A nanobody against a SUKH-4 immunity protein

The target was a SUKH-4 immunity protein from Actinomycetes, possibly a single domain of it: MPLDEQQTWALLRELDEPGHWEVPHDFDGPAARARFERLAERLERLFDCSCEVDRHVQDASHLGRIVIPADATAALDQVTVTVSNFGGLVAVTLGNPGSYDEDEEREFFPASVRRRLEDELEALGYLPVSEHPLWTKYTGISGFDALYPPDRPPSWWDRFFDYL

The starting design was a 118-residue nanobody: QVQLVETGGGLVQAGGSLRLSCATSGFTFSNDRMGWYRQAPGKERELVASINSNGLTLYADSVKGRFTISRDNAKNTISLEMNSLKPDDTAVYYCNIRSRGPGLRGNWGQGTQVTVSS

Modelled complex:
């Protein structure tokens, strides 16, 4: 089960380190990459597919993305798995991140497929989180918002799951 | 570089029809959910229709039954056929990828003006 919204907010605020916007201060790059590669292999086996894997990500708060093609699941679009550099956080989205609102996701992304995918994530020690509350304006105290123009403030999604 | 060019707007009497077209370049078109948006003076831009790569369409209640979105992946275009137009449909119309993130949210075209007179 993914964290509920209150648990998600508490964790995000705890992970929001000043001055460490790409990776946490104690980031173990080789270990993080090894776990990500294991995830990609498990998802390809689970769905019997060749997933598109973006593993060369720089200047970002996320480590990589895995795209499960639509014809490998019962979902009506591709499924995207975005792995954060922080806290073992992972977001599972219908389509590219931000493509569907919560009601549309509920209608078009089968709960059973999401549950099977999240079970694999949890088995590897990842923490699945919902994308939907993260699209709100970043309100943390780390100074992350100073990286952005005042008329284009970042979201919490930008803080943990996207390019800087 | 992402480019979005909207065409097909104009002045039309209430009850009339228009067909908008959007030419896109500079990004992978075939995998993205695309949308038509509109912005009336003094209002926020709102999504009116969207279509995914497999042709699944979704519409705002205010245009449902009157507007039809379509896409041609080979030509990298999306279209909006607007029928039974009302004065309340008056707005600048824009196309874009449907996304809430920082991806294309800053890459809007000029839009195309639709004016519906009573």
């Amino acid at each position: 089960m993914p964290l509920d919204e209150q648990q998600t907010w508490a964790l995000l605020r705890e992970l929001d380190e000043p001055g460490h916007w790409e990776v946490p201060h104690d980031f173990d790059g080789p270990a993080a990459r090894a776990r990500f590669e294991r995830l990609a292999e498990r998802l390809e086996r689970l769905f019997d597919c060749s997933c598109e894997v973006d593993r060369h990500v720089q200047d970002a708060s996320h480590l990589g993305r895995i795209v499960i093609p639509a014809d490998a699941t019962a979902a009506l679009d591709q499924v995207t798995v975005t792995v954060s550099n922080f806290g073992g956080l992972v977001a599972v989205t219908l389509g590219n991140p931000g493509s569907y609102d919560e009601d549309e996701e509920r209608e078009f992304f089968p709960a059973s497929v999401r549950r099977r995918l999240e079970d694999e994530l949890e088995a590897l020690g990842y923490l699945p989180v919902s994308e939907h509350p993260l699209w709100t304006k970043y309100t943390g105290i780390s100074g992350f918002d100073a990286l952005y123009p005042p008329d284009r403030p970042p979201s919490w999604w930008d803080r943990f799951f996207d390019y800087l | 570089q992402v480019q979005l060019v909207e065409t097909g707007g104009g002045l039309v009497q209430a009850g009339g029809s228009l067909r908008l077209s959007c030419a896109t370049s500079g990004f992978t078109f075939s995998n993205d959910r695309m949308g038509w948006y509109r912005q009336a003076p003094g209002k926020e831009r709102e999504l009116v229709a969207s279509i995914n790569s497999n042709g699944l369409t979704l519409y705002a209640d205010s245009v449902k039954g009157r507007f039809t979105i379509s896409r041609d992946n080979a030509k990298n275009t999306i279209s909006l056929e607007m029928n039974s137009l009302k004065p309340d449909d008056t707005a600048v119309y824009y196309c874009n990828i449907r996304s809430r993130g920082p991806g294309l949210r800053g890459n809007w075209g000029q839009g195309t003006q639709v004016t519906v007179s009573s």

Residues are numbered sequentially along each chain, not by an antibody scheme. All structures and binding outcomes here came from a structure prediction model, not from measurement.

The nanobody engaged the target with all three binding loops. In CDR1, D32 hydrogen-bonded to target N96, and R33 packed against and hydrogen-bonded to target Y100. In CDR2, N52 also bonded to that tyrosine, while L56 lay against target L76 and L58 against the helical target residues E104 and F108. In CDR3, R98 formed salt bridges with target D101 and E104, and R105 with target D158. R100 contacted target G98, H132 and W135, and P102 rested on target D162.

Each trial made substitutions in the parent sequence, meaning the best nanobody found up to that point.

1. The CDR2 substitutions N52D and L58T were together predicted to diminish binding greatly. The variant could not be placed with confidence, so its contacts were unknown. Aspartate lacks the amide hydrogens with which N52 may have bonded to target Y100, and threonine offers less nonpolar surface than leucine to target E104 and F108. Either change could have been responsible.

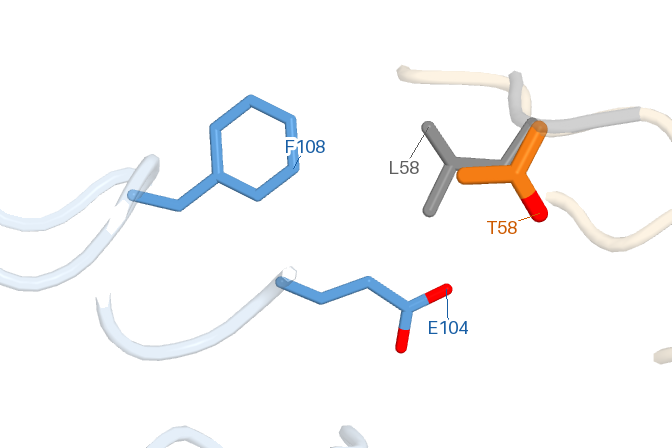
L58T laid onto the parent's pose near target E104 and F108, with the old side chain gray, the new one orange and target residues blue. The close-ups each come from a single predicted structure, whose polar contacts are dashed; only those that persist from model to model count as bonds in the text.

2. With N52Y alone, computed binding went down sharply. No reliable pose emerged. The parent's small amide had hydrogen-bonded to target Y100, and a large aromatic ring probably could not reproduce that geometry.

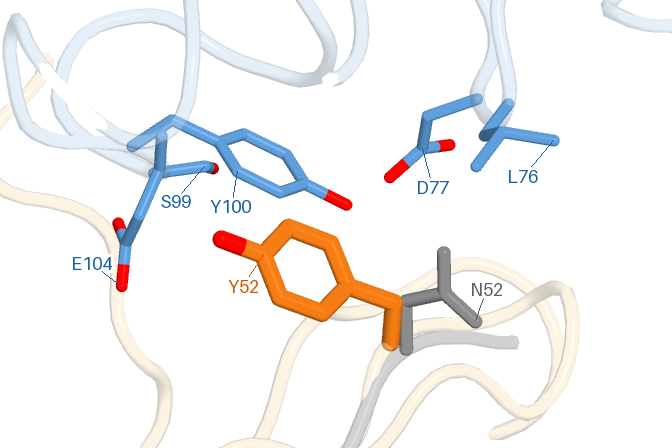
N52Y laid onto the parent's pose, with target L76, D77, S99, Y100 and E104.

3. Combining N52H in CDR2 with G101F in CDR3 was computed to be highly unfavorable. Again the pose was uncertain. Histidine can hydrogen-bond, but might not meet target Y100 as asparagine did, while phenylalanine added bulk where glycine had only grazed target W135. The two effects could not be separated.

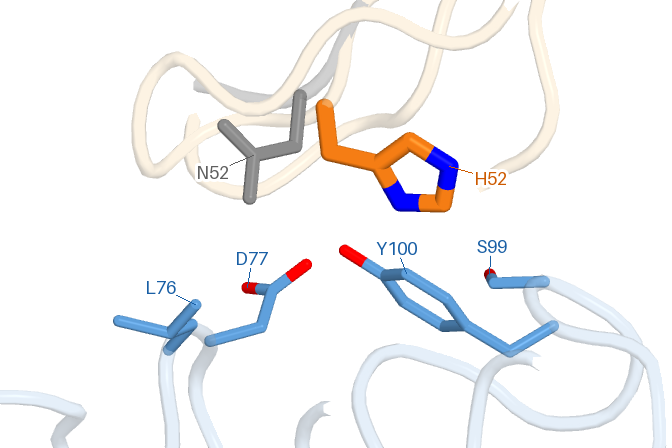
N52H laid onto the parent's pose, with target L76, D77, S99 and Y100.

4. N54D and L56K, both in CDR2, were expected to hurt binding badly. In the parent, N54 had no consistent contact and L56 packed against target L76. Placing a charge beside that nonpolar side chain was a plausible cost, though the model found no dependable arrangement to confirm it.

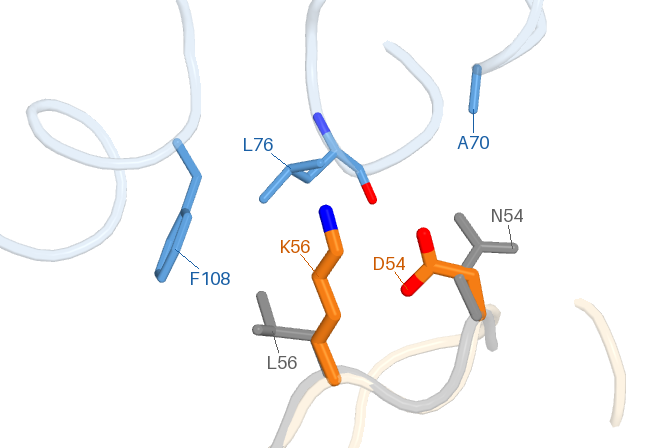
L56K and N54D laid onto the parent's pose, with target A70, L76 and F108.

5. The CDR1 substitution R33Y was predicted to diminish binding. Arginine had both lain against target Y100 and hydrogen-bonded to it. Tyrosine can in principle do both, but is rigid and uncharged, which may have suited this acidic surface less well. Its placement remained uncertain.

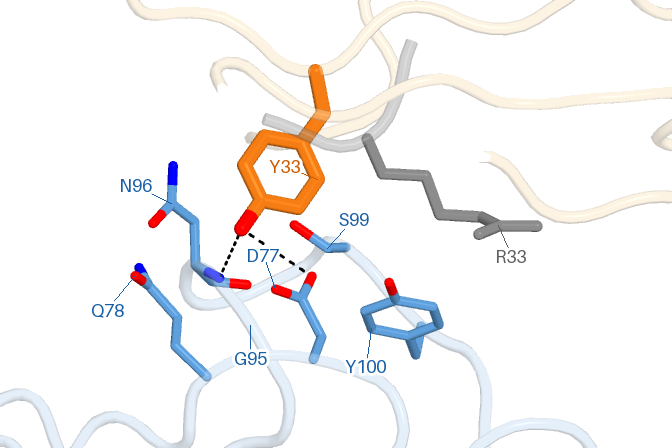
R33Y with target D77, Q78, N96, S99 and Y100.

6. Computed binding went down steeply with R33I. The pose was again unresolved. Short, branched isoleucine has no side-chain hydrogen-bonding group, so this result and the previous one suggested that arginine's reach and charged tip mattered near target Y100.

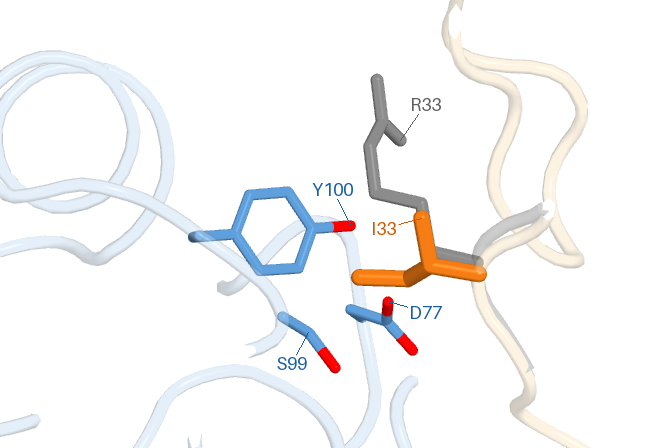
R33I laid onto the parent's pose, with target D77, S99 and Y100.

7. G101S in CDR3 was computed to be favorable. Serine packed against target W135, which glycine had only brushed, apparently filling a small gap. Elsewhere, R33 exchanged its hydrogen bond to target Y100 for one to the backbone of target S99 and a salt bridge with target E104. N52 gained packing on target D77, while L58 lost it on target E104. The variant became the parent sequence.

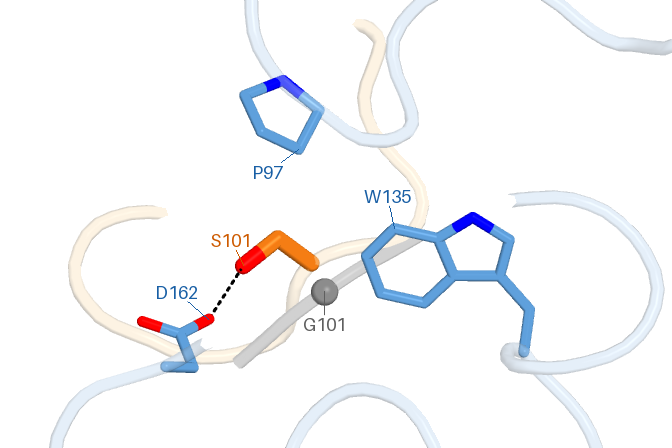
G101S with target P97, W135 and D162.

8. The CDR3 pair G103S and G106E was predicted to boost binding. Neither glycine had held a steady contact. S103 now lightly touched target D162, E106 formed a salt bridge with target R152, and L58 regained target E104. The new charge pair or a less flexible loop might have contributed, but neither substitution was tested alone. Both were carried forward.

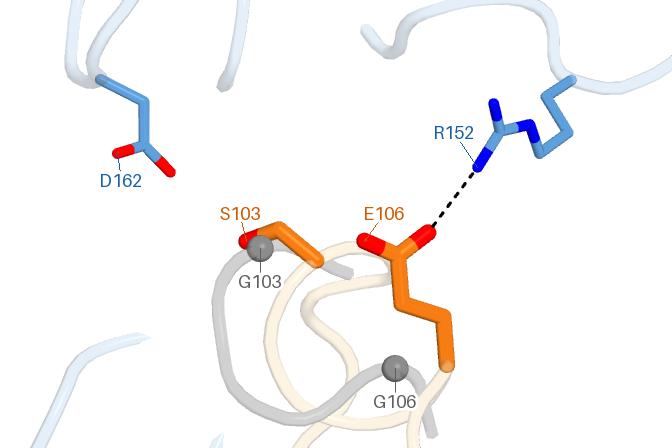
G106E and G103S with target R152 and D162.

9. With R98V in CDR3, computed binding went up. Valine gave up arginine's salt bridge with target E104 and made a backbone hydrogen bond to target S99. S101 and S103 both gained hydrogen bonds to target D162, and N54 bonded to the backbone of target L76. E106 lost its salt bridge, and R33 its packing on target S99. With R33 already pairing with target E104, a smaller residue may have let the loops settle better. V98 was kept.

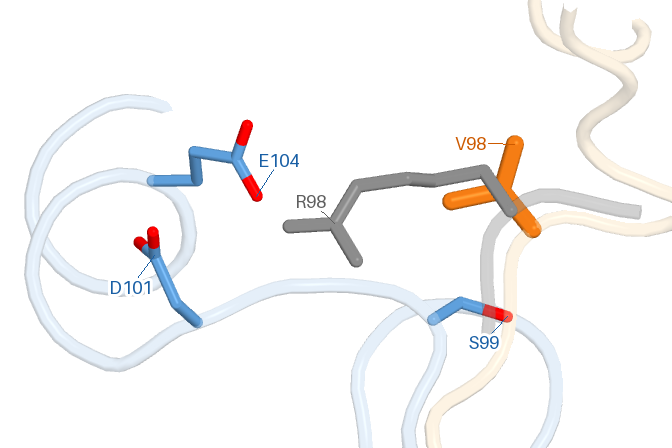
R98V with target S99, D101 and E104.

10. R33N in CDR1 with N52S in CDR2 was expected to hurt binding severely. N33 hydrogen-bonded to target Y100 but lacked arginine's links to target S99 and E104. S52 only skimmed target D77 and Y100, losing asparagine's hydrogen bonds to that tyrosine and the target L76 backbone. CDR3 lost contacts too, despite gains by N31, L56 and L58. Both replacements were probably too short to do their predecessors' work.

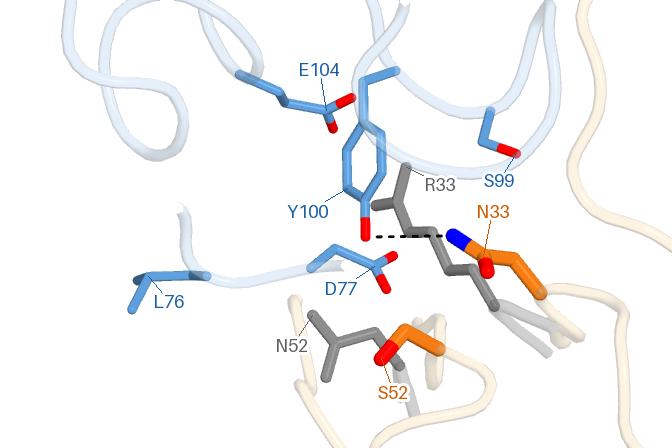
R33N and N52S with target L76, D77, S99, Y100 and E104.

11. L58W in CDR2 was computed to be unfavorable. Leucine had packed against target E104 and F108, whereas tryptophan kept no lasting contact. Extra nonpolar surface is useful only where it fits, and this helix face seemed to suit a medium-sized aliphatic side chain.

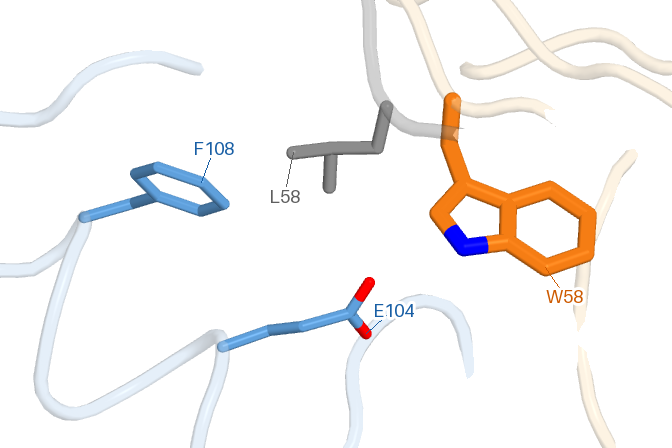
L58W with target E104 and F108.

12. N52Y, now made in the current parent sequence, was predicted to diminish binding greatly. Tyrosine lay against target L76 and Y100, but lost asparagine's hydrogen bonds to both and its packing on target D77. Ring packing apparently could not replace those precisely placed polar contacts.

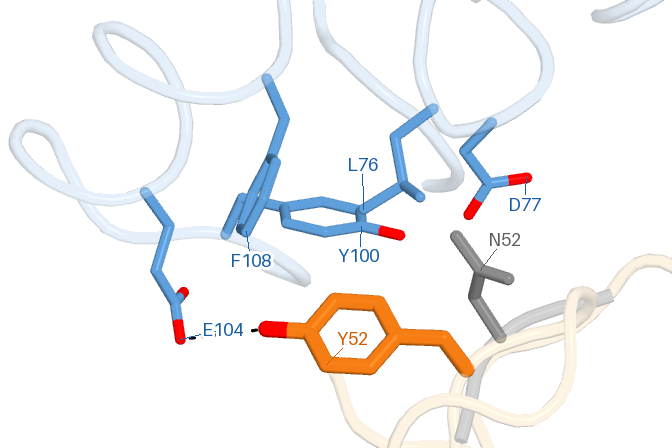
N52Y with target L76, D77, Y100, E104 and F108.

13. With N31I in CDR1 and S99I in CDR3, computed binding went down markedly. I31 lost asparagine's slight contact with target E52 and Q78. Binder S99 had hydrogen-bonded to the backbone of target P97, whereas I99 merely packed on target G98. The pose shifted, and CDR2 lost its bond to the target L76 backbone and some helix packing. Removing the serine hydroxyl was a plausible cause, though not an isolated one.

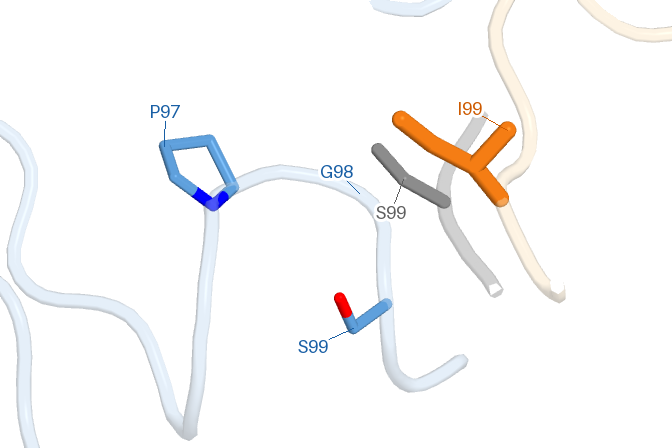
S99I with target P97, G98 and S99.

14. N31K in CDR1, together with the CDR3 reversion E106G, was expected to help binding. Lysine formed a salt bridge with E52 on a target strand, which asparagine had scarcely reached. Position 106 had no steady contact before or after. V98 gained packing on target S99 and L104 on target P97, while R100 lost a hydrogen bond to target H132. The salt bridge was the likeliest explanation, although the reversion may have contributed. Both substitutions entered the parent sequence.

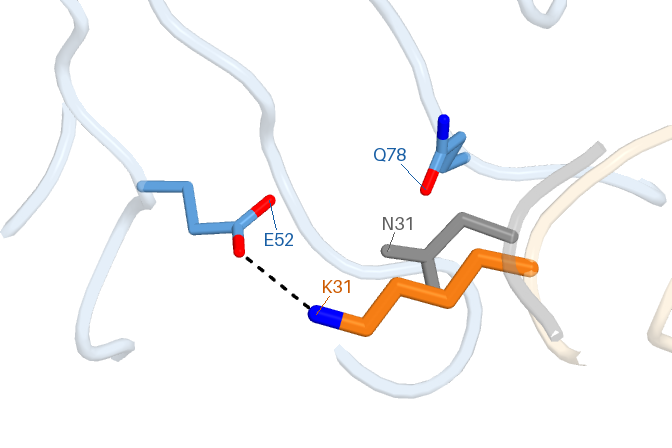
N31K with target E52 and Q78.

15. K31R left computed binding essentially unchanged. Arginine formed the same salt bridge with target E52, suggesting that a long, positively charged side chain mattered more here than the shape of its tip. The parent sequence kept lysine.

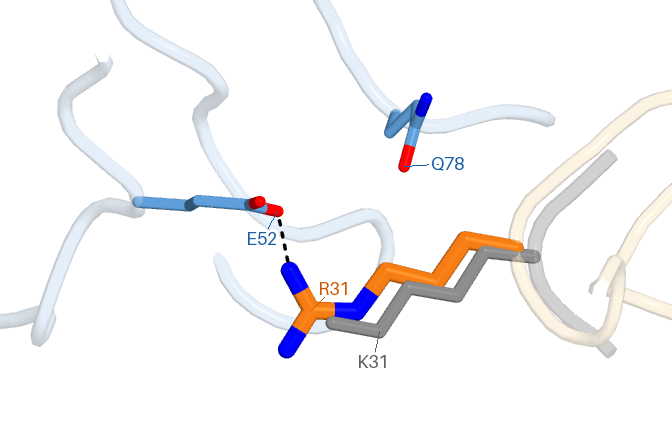
K31R with target E52 and Q78.

16. N52K in CDR2 and R100Y in CDR3 were computed to be highly unfavorable in combination. No trustworthy pose was found. Besides replacing N52, the variant removed an arginine that had packed on target G98 and W135 and hydrogen-bonded to the backbone of target G98 and Y100. A long lysine and a rigid ring were unlikely to preserve those arrangements, but their separate costs were unknown.

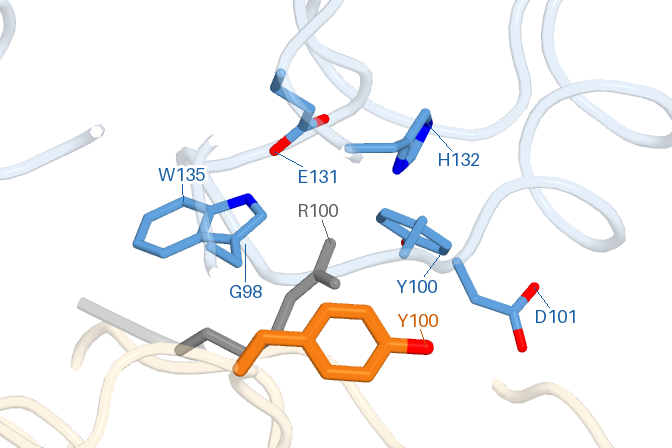
R100Y laid out with target G98, Y100, D101, E131, H132 and W135.

17. N52D in CDR2 with the CDR3 reversion V98R was predicted to diminish binding substantially. D52 lost asparagine's hydrogen bonds and put a negative charge near target D77, probably causing repulsion. R98 formed salt bridges with target D101 and E104 in place of valine's contacts with target S99. As in trial 9, more charge pairs at this position did not mean better predicted binding.

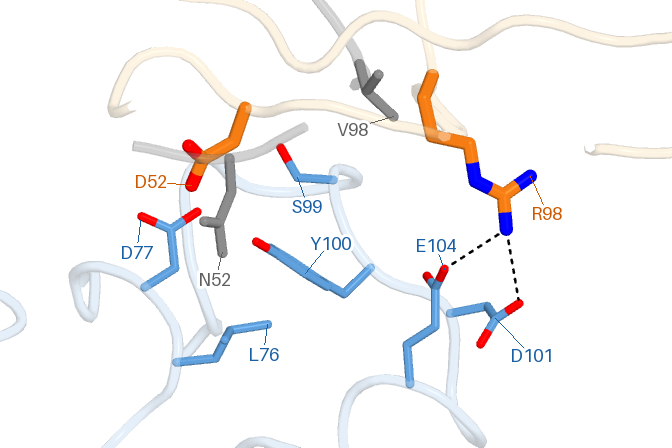
N52D and V98R with target L76, D77, S99, Y100, D101 and E104.

18. The CDR3 substitutions S99I and L104I were expected to hurt binding considerably. I99 again traded a hydrogen bond to the target P97 backbone for packing on target G98. I104 lost leucine's packing on target N96 and P97, perhaps because it branches closer to the backbone. The backbone bonds of N54 to target L76 and V98 to target S99 also disappeared. Either substitution could have loosened the fit.

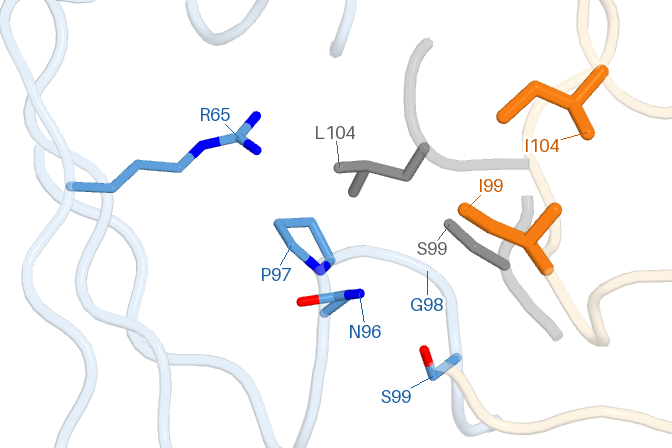
S99I and L104I with target R65, N96, P97, G98 and S99.

The best design overall was the one from trial 14, carrying N31K, R98V, G101S and G103S. Its computed binding was far above that of the starting design, and its interface was predicted with confidence.

Its sequence was: QVQLVETGGGLVQAGGSLRLSCATSGFTFSKDRMGWYRQAPGKERELVASINSNGLTLYADSVKGRFTISRDNAKNTISLEMNSLKPDDTAVYYCNIVSRSPSLRGNWGQGTQVTVSS

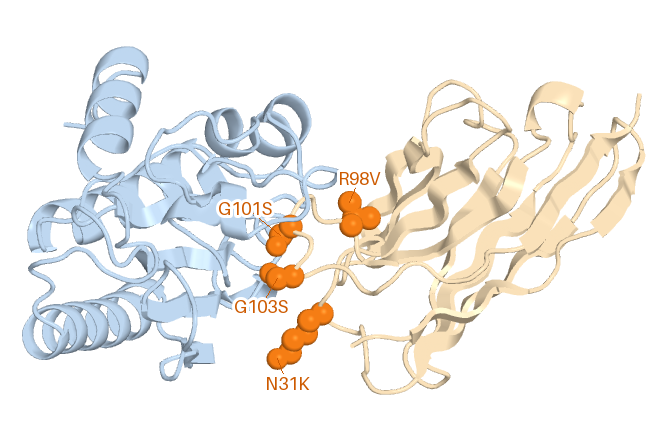
The final complex, with the target pale blue, the nanobody pale orange and side chains that differ from the start as orange spheres.

The predictions favored a binder that followed the target's N96 to Y100 loop closely. Binder D32, R33, V98, S99 and R100 hydrogen-bonded along it, often to its backbone, and L104 packed against it. Arginine was preferred at binder position 33, where it also paired with target E104, and compact valine was preferred to arginine at 98. At binder position 52, a neutral amide linked target L76, D77 and Y100, supported by S53 and N54, and every variant that replaced it fared far worse.

Around this core, the predictions favored lysine or arginine at binder position 31, facing target E52, and small polar serines at 101 and 103, beside target W135 and D162. Leucines at binder positions 56 and 58 covered target F108. The clearest things to avoid were an aromatic ring at 52, tyrosine or isoleucine at 33, and tryptophan at 58. Paired substitutions also cautioned against a negative charge near target D77, lysine at binder position 56, and the loss of binder S99, R100 or L104. On this acidic surface, well-placed hydrogen bonds and side chains of the right size appeared to matter more than added bulk or additional salt bridges.